# Reading a minibinder interface on maleylpyruvate isomerase

The surface this binder covers is mostly helical, with nonpolar side chains and backbone bordered by arginines. It belongs to the GST C-terminal domain of maleylpyruvate isomerase from Ralstonia sp., and the binder is a 64-residue miniprotein. Every structure and effect on binding described here is computed, not measured.

Target sequence: DADGRQRVRALAAIVGCDIHPINNRRILEYLRKTFGADEAAINAWCGTWISAGFDAYEALLAVDPKRGRYSFGDTPTLADCYLVPQVESARRFQVDLTPYPLIRAVDAACGELDAFRRAAPAAQPDSA

Starting binder: MSVRQKIREAIKKAVEEDDLSVANEIMEELQELDPELIIEAATIVSQYLQGFPVDIEEFLEELR

The predicted pose of the binder on its target:
């Protein structure tokens, strides 16, 4: 389904191209070292760009009549594989997710799957 | 190359370039072949690149 593949790519690109590059560890380290950003400033920076991307993601979910249990349909796709860790990052950066009920529902549905639970950071040793 | 080896190389490239999107095409290609592995790989790479503590070297070793 060419339309479905394009929708999945668009959703995945919001995370992988619009949010992730500006919030990657290289950028955050630069903010800390060069500008003296403390934890609150890092959270505010990340929240700005996560919210911008999630605004677009949520809007796409809201208008898609083929939306199912996950980002596209009733089977997880690459869009979900990128969304779920981004939602976890949003929580760790203390981003308010109240405006994103559809994203939260998709994240919760993914969290019921063993593969996503095994991949979750809470299931791994924490040495930060 | 096997599915595991292709994912391993995609992860290494994304880490080297500090750019998750570098892995998009390979992850999309392999998603139907081993969806559980793709979920795990995308999660670990994404968390690593955003500065969270994950053992990415251990995961790469498991993919050998």
């Amino acid at each position: 389904d060419a339309d479905g593949r394009q929708r999945v790519r668009a959703l995945a690109a919001i995370v992988g191209c619009d949010i992730h590059p500006i919030n990657n560890r290289r950028i955050l380290e630069y903010l800390r070292k060069t500008f003296g950003a403390d934890e609150a400033a890092i959270n505010a920076w990340c929240g700005t760009w996560i919210s911008a991307g999630f605004d677009a993601y949520e809007a796409l979910l809201a208008v898609d009549p083929k939306r199912g249990r996950y980002s596209f349909g009733d089977t997880p796709t690459l869009a979900d594989c990128y969304l779920v860790p981004q939602v976890e990052s949003a929580r760790r950066f203390q981003v308010d997710l109240t405006p994103y009920p559809l994203i939260r529902a998709v994240d919760a549905a993914c969290g019921e799957l063993d593969a996503f639970r095994r991949a979750a950071p809470a299931a791994q040793p924490d040495s930060a | 190359m096997s599915v595991r080896q292709k994912i391993r190389e995609a992860i290494k490239k994304a880490v080297e370039e500090d750019d998750l999107s570098v892995a998009n095409e390979i992850m999309e290609e392999l998603q139907e072949l081993d969806p559980e592995l793709i979920i795990e790989a995308a999660t670990i790479v994404s968390q690593y690149l955003q500065g969270f503590p994950v053992d990415i070297e251990e995961f790469l070793e498991e993919l050998r």

The binder's second and third helices lie across target His20, Leu78, Cys81, Tyr82 and Pro85. Each variant edits the running best, initially the starting binder, and is compared with it. Edits carry forward only when a variant takes its place.

## 1. Alanine 23 to proline, glutamate 36 to arginine

Is this variant worth synthesizing for tighter binding?

Prediction: No, it probably binds worse.

Binder Ala23, in helix 2, only grazes target Tyr82, while Glu36, in helix 3, touches target Ala115 and forms a salt bridge with Arg118. The variant cannot be placed reliably on the target, so its contacts are unknown. Proline may disrupt the helix, and arginine may repel target Arg118; either could be responsible.

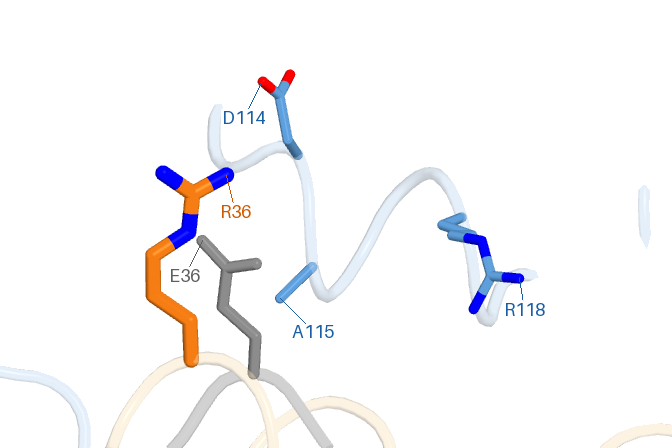
Glutamate 36 to arginine near target Asp114, Ala115 and Arg118, with the old side chain gray, the new one orange and target residues blue. Throughout, dashed lines are the polar contacts of just the one model drawn; the description keeps to bonds found in a majority of the models.

## 2. Threonine 43 to asparagine, phenylalanine 52 to glycine

Is this pair neutral as far as binding goes?

Prediction: Yes, neutral.

In binder helix 3, Asn43 keeps threonine's contacts with target Pro85 and Ala119. In the following loop, glycine gives up the ring that rests against target Ser89, Arg92 and Phe93. A new backbone hydrogen bond between binder Gln50 and target Arg92 may partly compensate.

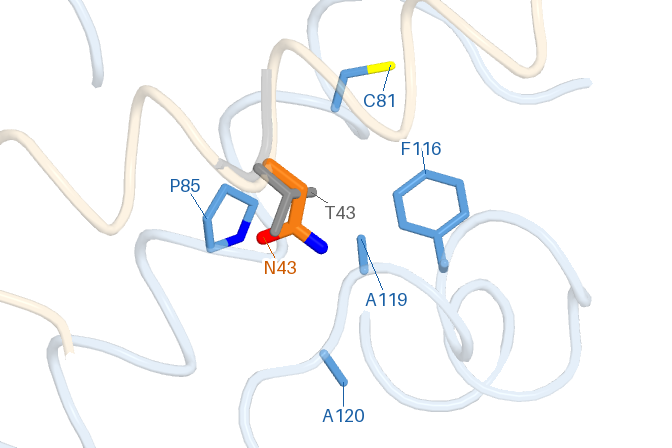
Threonine 43 to asparagine near target Pro85, Phe116 and Ala119.

## 3. Methionine 27 to leucine, isoleucine 44 to leucine

Do these edits make the binder weaker?

Prediction: Not weaker, just equivalent.

Leucine at 27, in helix 2, meets target Leu78 as methionine does. At 44, in helix 3, leucine reaches target Ala119, where isoleucine has no consistent partner. Both swaps preserve nonpolar character and approximate size, which may explain the similar result.

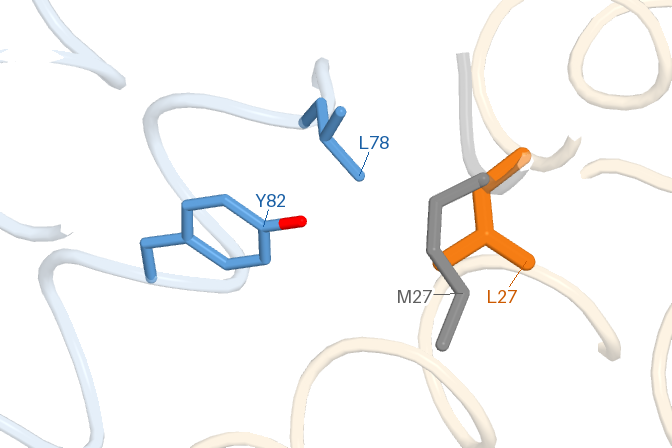
Methionine 27 to leucine near target Leu78 and Tyr82.

## 4. Alanine 42 to methionine, glutamine 47 to leucine

Are these edits harmful or helpful?

Prediction: Helpful, apparently.

Both sit in helix 3. Met42 keeps alanine's contacts with target Cys81 and Tyr82 and extends to Leu78. Binder Leu47 gives up glutamine's hydrogen bonds to target Ser89 and the Pro85 backbone, but stays against Pro85 and Pro121 and adds Glu88. Covering these largely nonpolar patches plausibly outweighs the lost bonds, though neither edit can claim the gain alone. Both carry forward into the new running best.

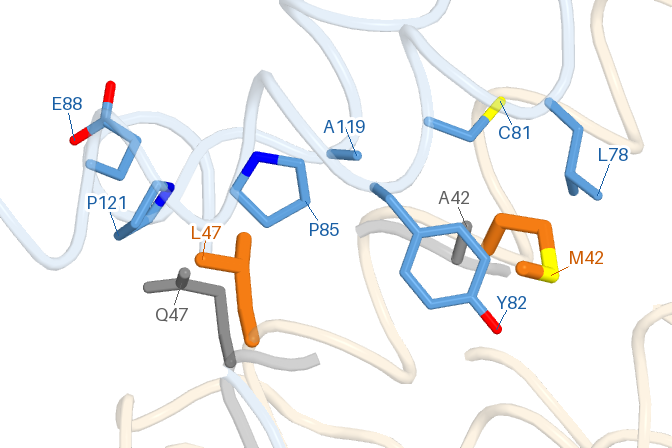
Alanine 42 to methionine and glutamine 47 to leucine near target Leu78, Cys81, Tyr82, Pro85 and Pro121.

## 5. Serine 21 to methionine

What is the likely effect of this edit?

Prediction: Likely a gain in binding.

Binder Ser21, in helix 2, hardly reaches target Tyr82. Methionine settles against that ring and target Gly16 and Cys17. Glycine has no side chain, so it probably leaves room for a long, flexible, nonpolar partner. Although binder Tyr48 loses a hydrogen bond and contact with target Arg25, Met21 joins the running best.

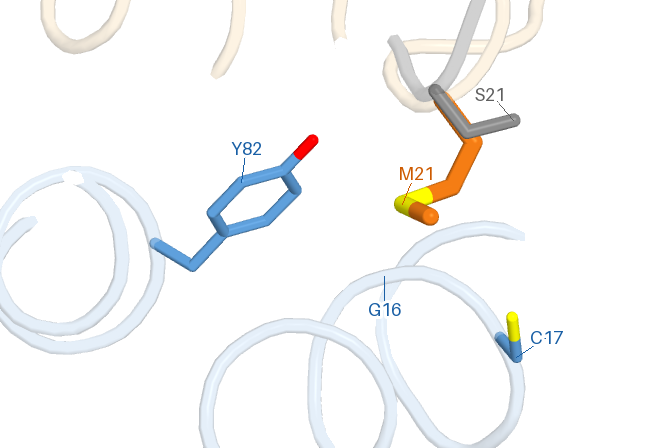
Serine 21 to methionine near target Gly16, Cys17 and Tyr82.

## 6. Methionine 42 to isoleucine

Would this variant be worth making to tighten binding?

Prediction: Probably not; binding looks unchanged.

In the running best, binder Met42 lies against target Cys81 and Tyr82. Isoleucine touches both plus Leu78, while binder Met27 loses its own contact with target Leu78. The patch seems to accept either shape, and methionine stays.

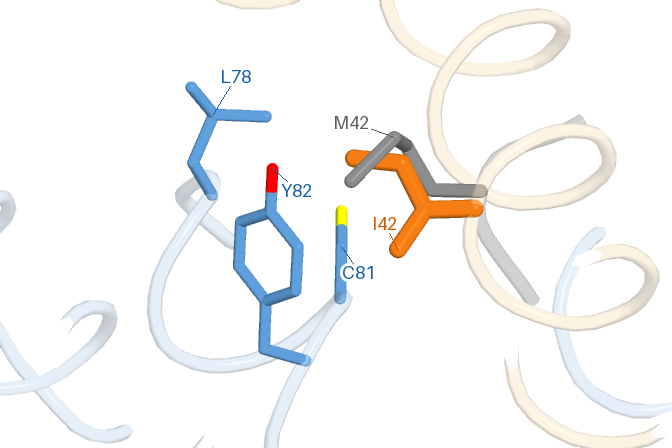
Methionine 42 to isoleucine near target Leu78, Cys81 and Tyr82.

## 7. Glutamine 31 to methionine

Is this a neutral edit for binding?

Prediction: No, it is beneficial.

Binder Gln31, in helix 2, now only skims target Pro76, Thr77 and Leu78. Methionine makes firmer contact with target Thr77 and reaches Cys81, and binder Met42 regains target Leu78. A nonpolar chain of similar length probably suits this spot better than a loosely engaged amide. Met31 enters the running best.

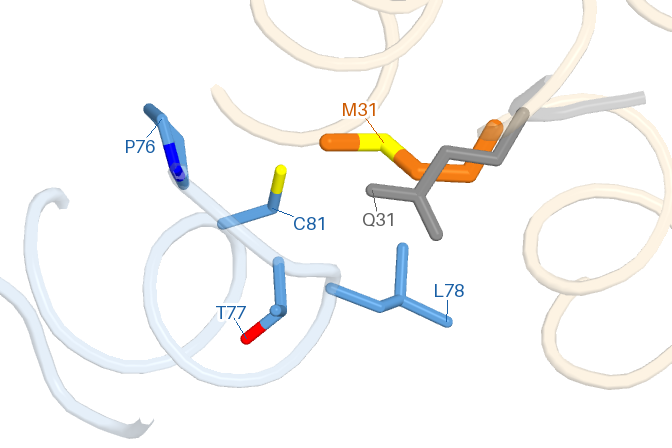
Glutamine 31 to methionine near target Pro76, Thr77, Leu78 and Cys81.

## 8. Leucine 20 to isoleucine, glutamine 50 to leucine

Does this pair weaken binding?

Prediction: It does not; binding is stronger, in fact.

Binder Ile20, in helix 2, keeps leucine's partners, target His20 and Tyr82. In helix 3, binder Gln50 touches target His20 and hydrogen-bonds to Gln86 and Ser89. Leucine trades those bonds for a nest formed by target His20, Asn23, Pro85 and Gln86. Even polar residues offer surfaces to lean against, which may favor leucine, but the two edits are not separated. Both pass into the running best.

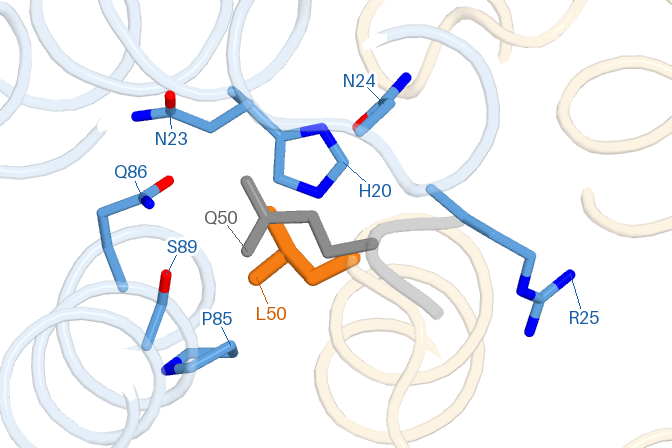
Glutamine 50 to leucine near target His20, Asn23, Pro85, Gln86 and Ser89.

## 9. Asparagine 24 to serine

Does this edit harm or help?

Prediction: It appears to harm binding.

Like asparagine, serine at this helix 2 position touches and hydrogen-bonds to target Tyr82. The losses lie elsewhere: binder Asp18's backbone hydrogen bond to target Asn24, binder Glu28's contact with target Arg9, and binder Leu50's with target Asn23. The shorter side chain may let the binder shift, though the local contacts do not explain the drop.

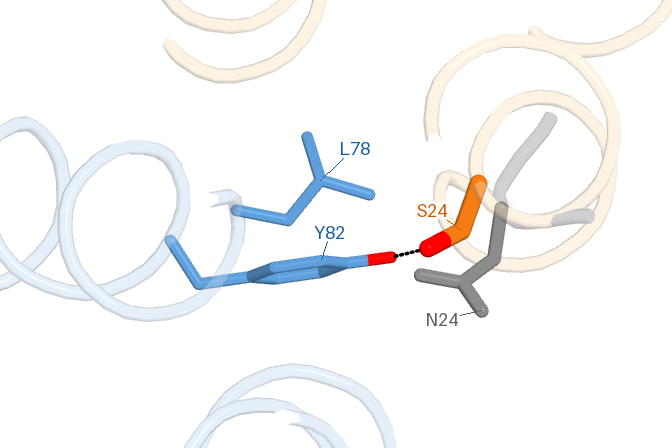
Asparagine 24 to serine near target Leu78 and Tyr82.

## 10. Asparagine 24 to serine, methionine 42 to alanine

What are these edits likely to do together?

Prediction: Likely no real change in binding.

Binder Ser24 keeps only the hydrogen bond to target Tyr82, and Ala42 keeps target Cys81 while releasing Leu78 and Tyr82. Meanwhile, binder Ile20 gains target Gly16 and a backbone hydrogen bond with Tyr82, and binder Met21 reaches target Ala13. Shrinking both side chains perhaps lets helix 2 resettle, so serine's cost seems to depend on its neighbors. The running best stands.

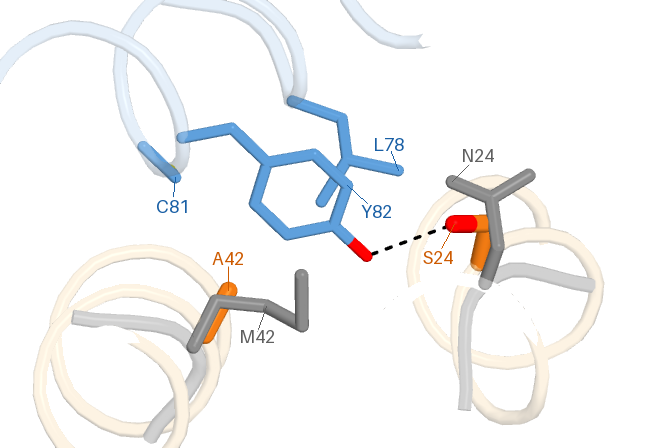
Asparagine 24 to serine and methionine 42 to alanine near target Leu78, Cys81 and Tyr82.

## 11. Leucine 47 to phenylalanine

If tighter binding is the goal, is this one worth synthesizing?

Prediction: No, binding is probably weaker.

Binder Leu47 fits against target Pro85, Ala120 and Pro121. Phenylalanine keeps these and adds Glu88 and Ala119, but binder Asp18 loses its backbone hydrogen bond to target Asn24, and binder Leu50 leaves target Asn23. The larger ring may nudge the binder out of position. More contacts at one residue need not improve the whole interface.

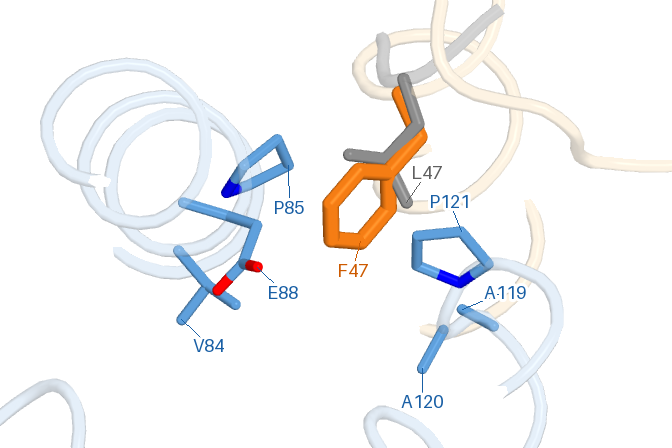
Leucine 47 to phenylalanine near target Pro85, Glu88, Ala119, Ala120 and Pro121.

## 12. Asparagine 24 to serine, methionine 27 to phenylalanine

Is this combination neutral for binding?

Prediction: No, it is detrimental.

Binder Ser24 hydrogen-bonds to target Tyr82 but lacks asparagine's broader contact with it. One helical turn away, Phe27 meets target Leu78 just as methionine does. Serine alone is already predicted to weaken binding, so the ring need not be at fault; it simply offers no rescue.

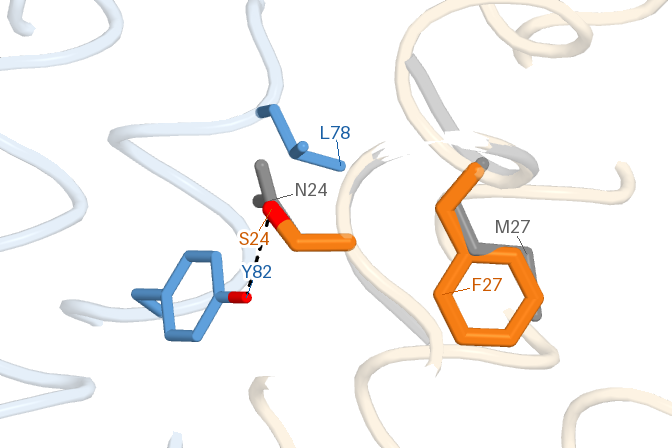
Asparagine 24 to serine and methionine 27 to phenylalanine near target Leu78 and Tyr82.

## 13. Isoleucine 20 to valine

Does this edit leave a weaker binder?

Prediction: No, just an equivalent one.

Valine is one carbon smaller but still meets target His20 and Tyr82, which apparently suffices. Binder Glu28 and Leu50 lose contact with target Arg9 and Asn23, respectively. Both losses also occur in variant 9, so they are unlikely to explain that result by themselves.

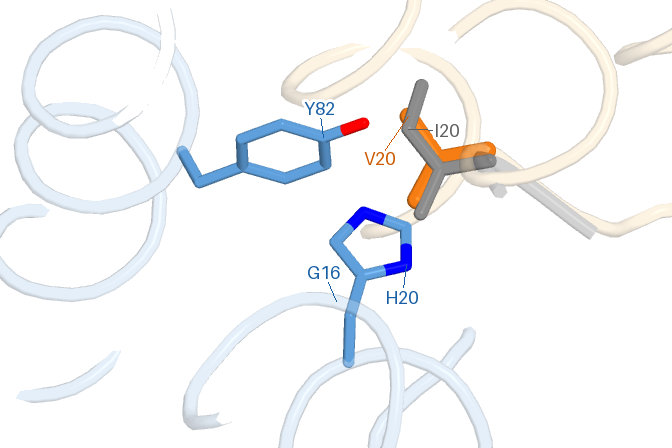
Isoleucine 20 to valine near target Gly16, His20 and Tyr82.

## 14. Glutamate 40 to arginine

Is this charge reversal harmful or helpful?

Prediction: Neither, apparently.

Binder Glu40, in helix 3, forms a salt bridge with target Arg118. Arginine puts a like charge beside that residue, yet still rests against it and adds target Ala115. Water may screen the charges at this edge of the site. Glutamate stays.

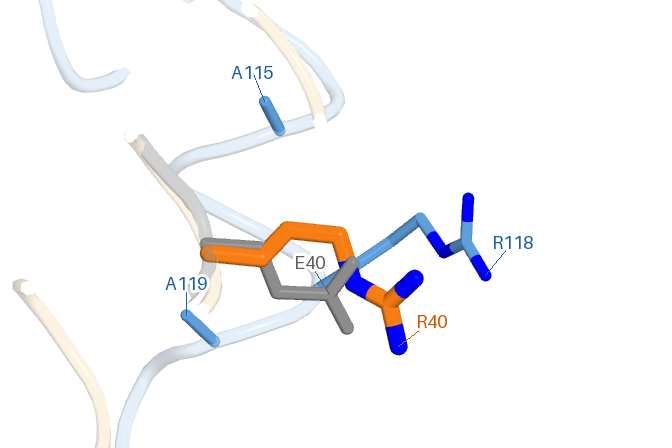
Glutamate 40 to arginine near target Ala115, Arg118 and Ala119.

## 15. Serine 46 to asparagine, leucine 50 to isoleucine

What effect is this pair likely to have?

Prediction: Likely a large loss in binding.

Binder Ser46, in helix 3, touches target Pro85 and hydrogen-bonds to target His20 through both backbone and side chain. Asparagine keeps Pro85 and the backbone bond and reaches target Tyr82, but loses the side-chain bond. Binder Ile50 keeps target His20 and Pro85 while losing Asn23 and Gln86. Binder Asp18's backbone bond to target Asn24 also goes. Together, the edits probably spoil a close fit around the histidine.

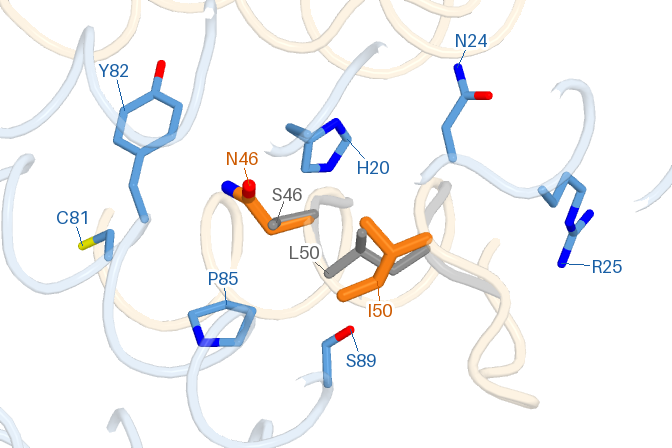
Serine 46 to asparagine and leucine 50 to isoleucine near target His20, Tyr82 and Pro85.

## 16. Isoleucine 44 to methionine, leucine 50 to isoleucine

Does this variant merit synthesis as a tighter binder?

Prediction: No, it probably binds less well.

Binder Met44 touches target Ala119, as isoleucine does in the running best. Binder Ile50 again misses target Asn23 and Gln86, perhaps because it branches closer to the backbone than leucine. That makes it the likelier cause, though it is never tried alone. The milder drop here suggests that Asn46 adds a cost in variant 15.

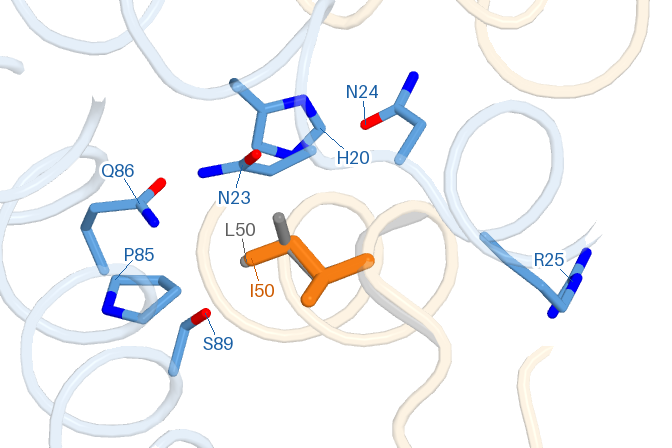
Leucine 50 to isoleucine near target His20, Asn23, Pro85 and Gln86.

## 17. Glutamate 28 to alanine

Is this edit neutral where binding is concerned?

Prediction: Yes, it is neutral.

Binder Glu28, in helix 2, lies along target Arg9 and forms a salt bridge with it. Alanine gives this up and merely brushes target Leu78. As at position 40, a charge pair on the rim seems to contribute little.

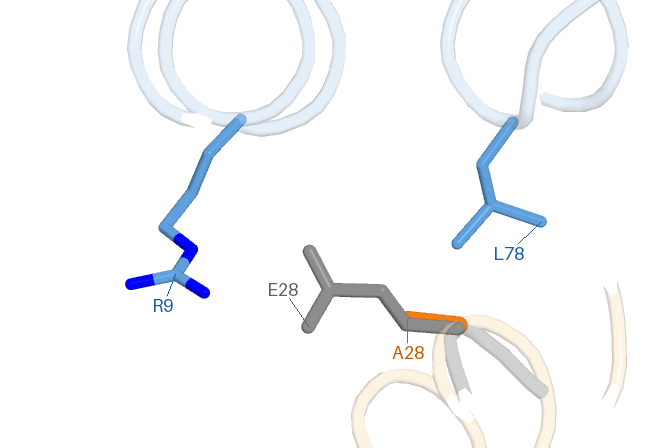
Glutamate 28 to alanine near target Arg9 and Leu78.

## What this target wants from a binder

The best design overall is variant 8, which is predicted to bind far better than the start and has a confidently modelled interface. It carries Ile20, Met21, Met31, Met42, Leu47 and Leu50.

Final binder: MSVRQKIREAIKKAVEEDDIMVANEIMEELMELDPELIIEAMTIVSLYLLGFPVDIEEFLEELR

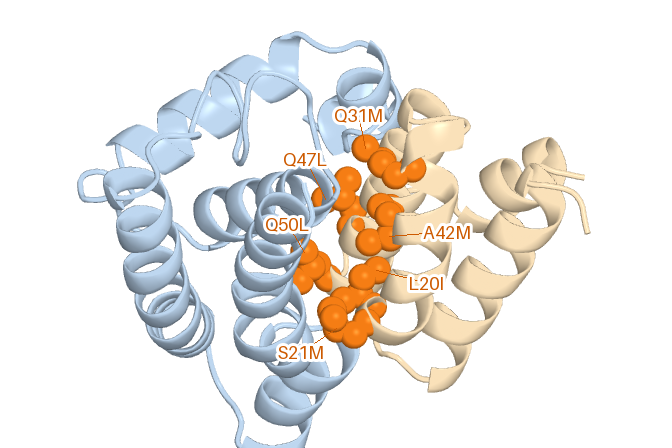
The whole final complex, with the target pale blue, the binder pale orange and side chains that differ from the start as orange spheres.

The predictions favor nonpolar side chains of suitable shape on both binder helices. Methionine at 21, over target Gly16, Cys17 and Tyr82, and methionine at 31, against target Thr77, each help on their own. Leucines at 47 and 50, flanking target Pro85, each arrive as part of a favorable pair. Binder position 20 accepts isoleucine or valine, and position 42 methionine or isoleucine.

They also favor keeping binder Ser46 bonded to target His20 and binder Asn24 against target Tyr82. Binder Asp18, paired with target Arg26, and Ile39, against target Cys81, Ala115 and Phe116, are part of the interface but remain untested. The salt bridges from binder positions 28 and 40 each look dispensable.

The edits to avoid, by these predictions, are phenylalanine at 47, serine at 24 without a compensating edit, and proline at 23 together with arginine at 36. Isoleucine at 50 is also disfavored in both pairings tried, most of all alongside asparagine at 46.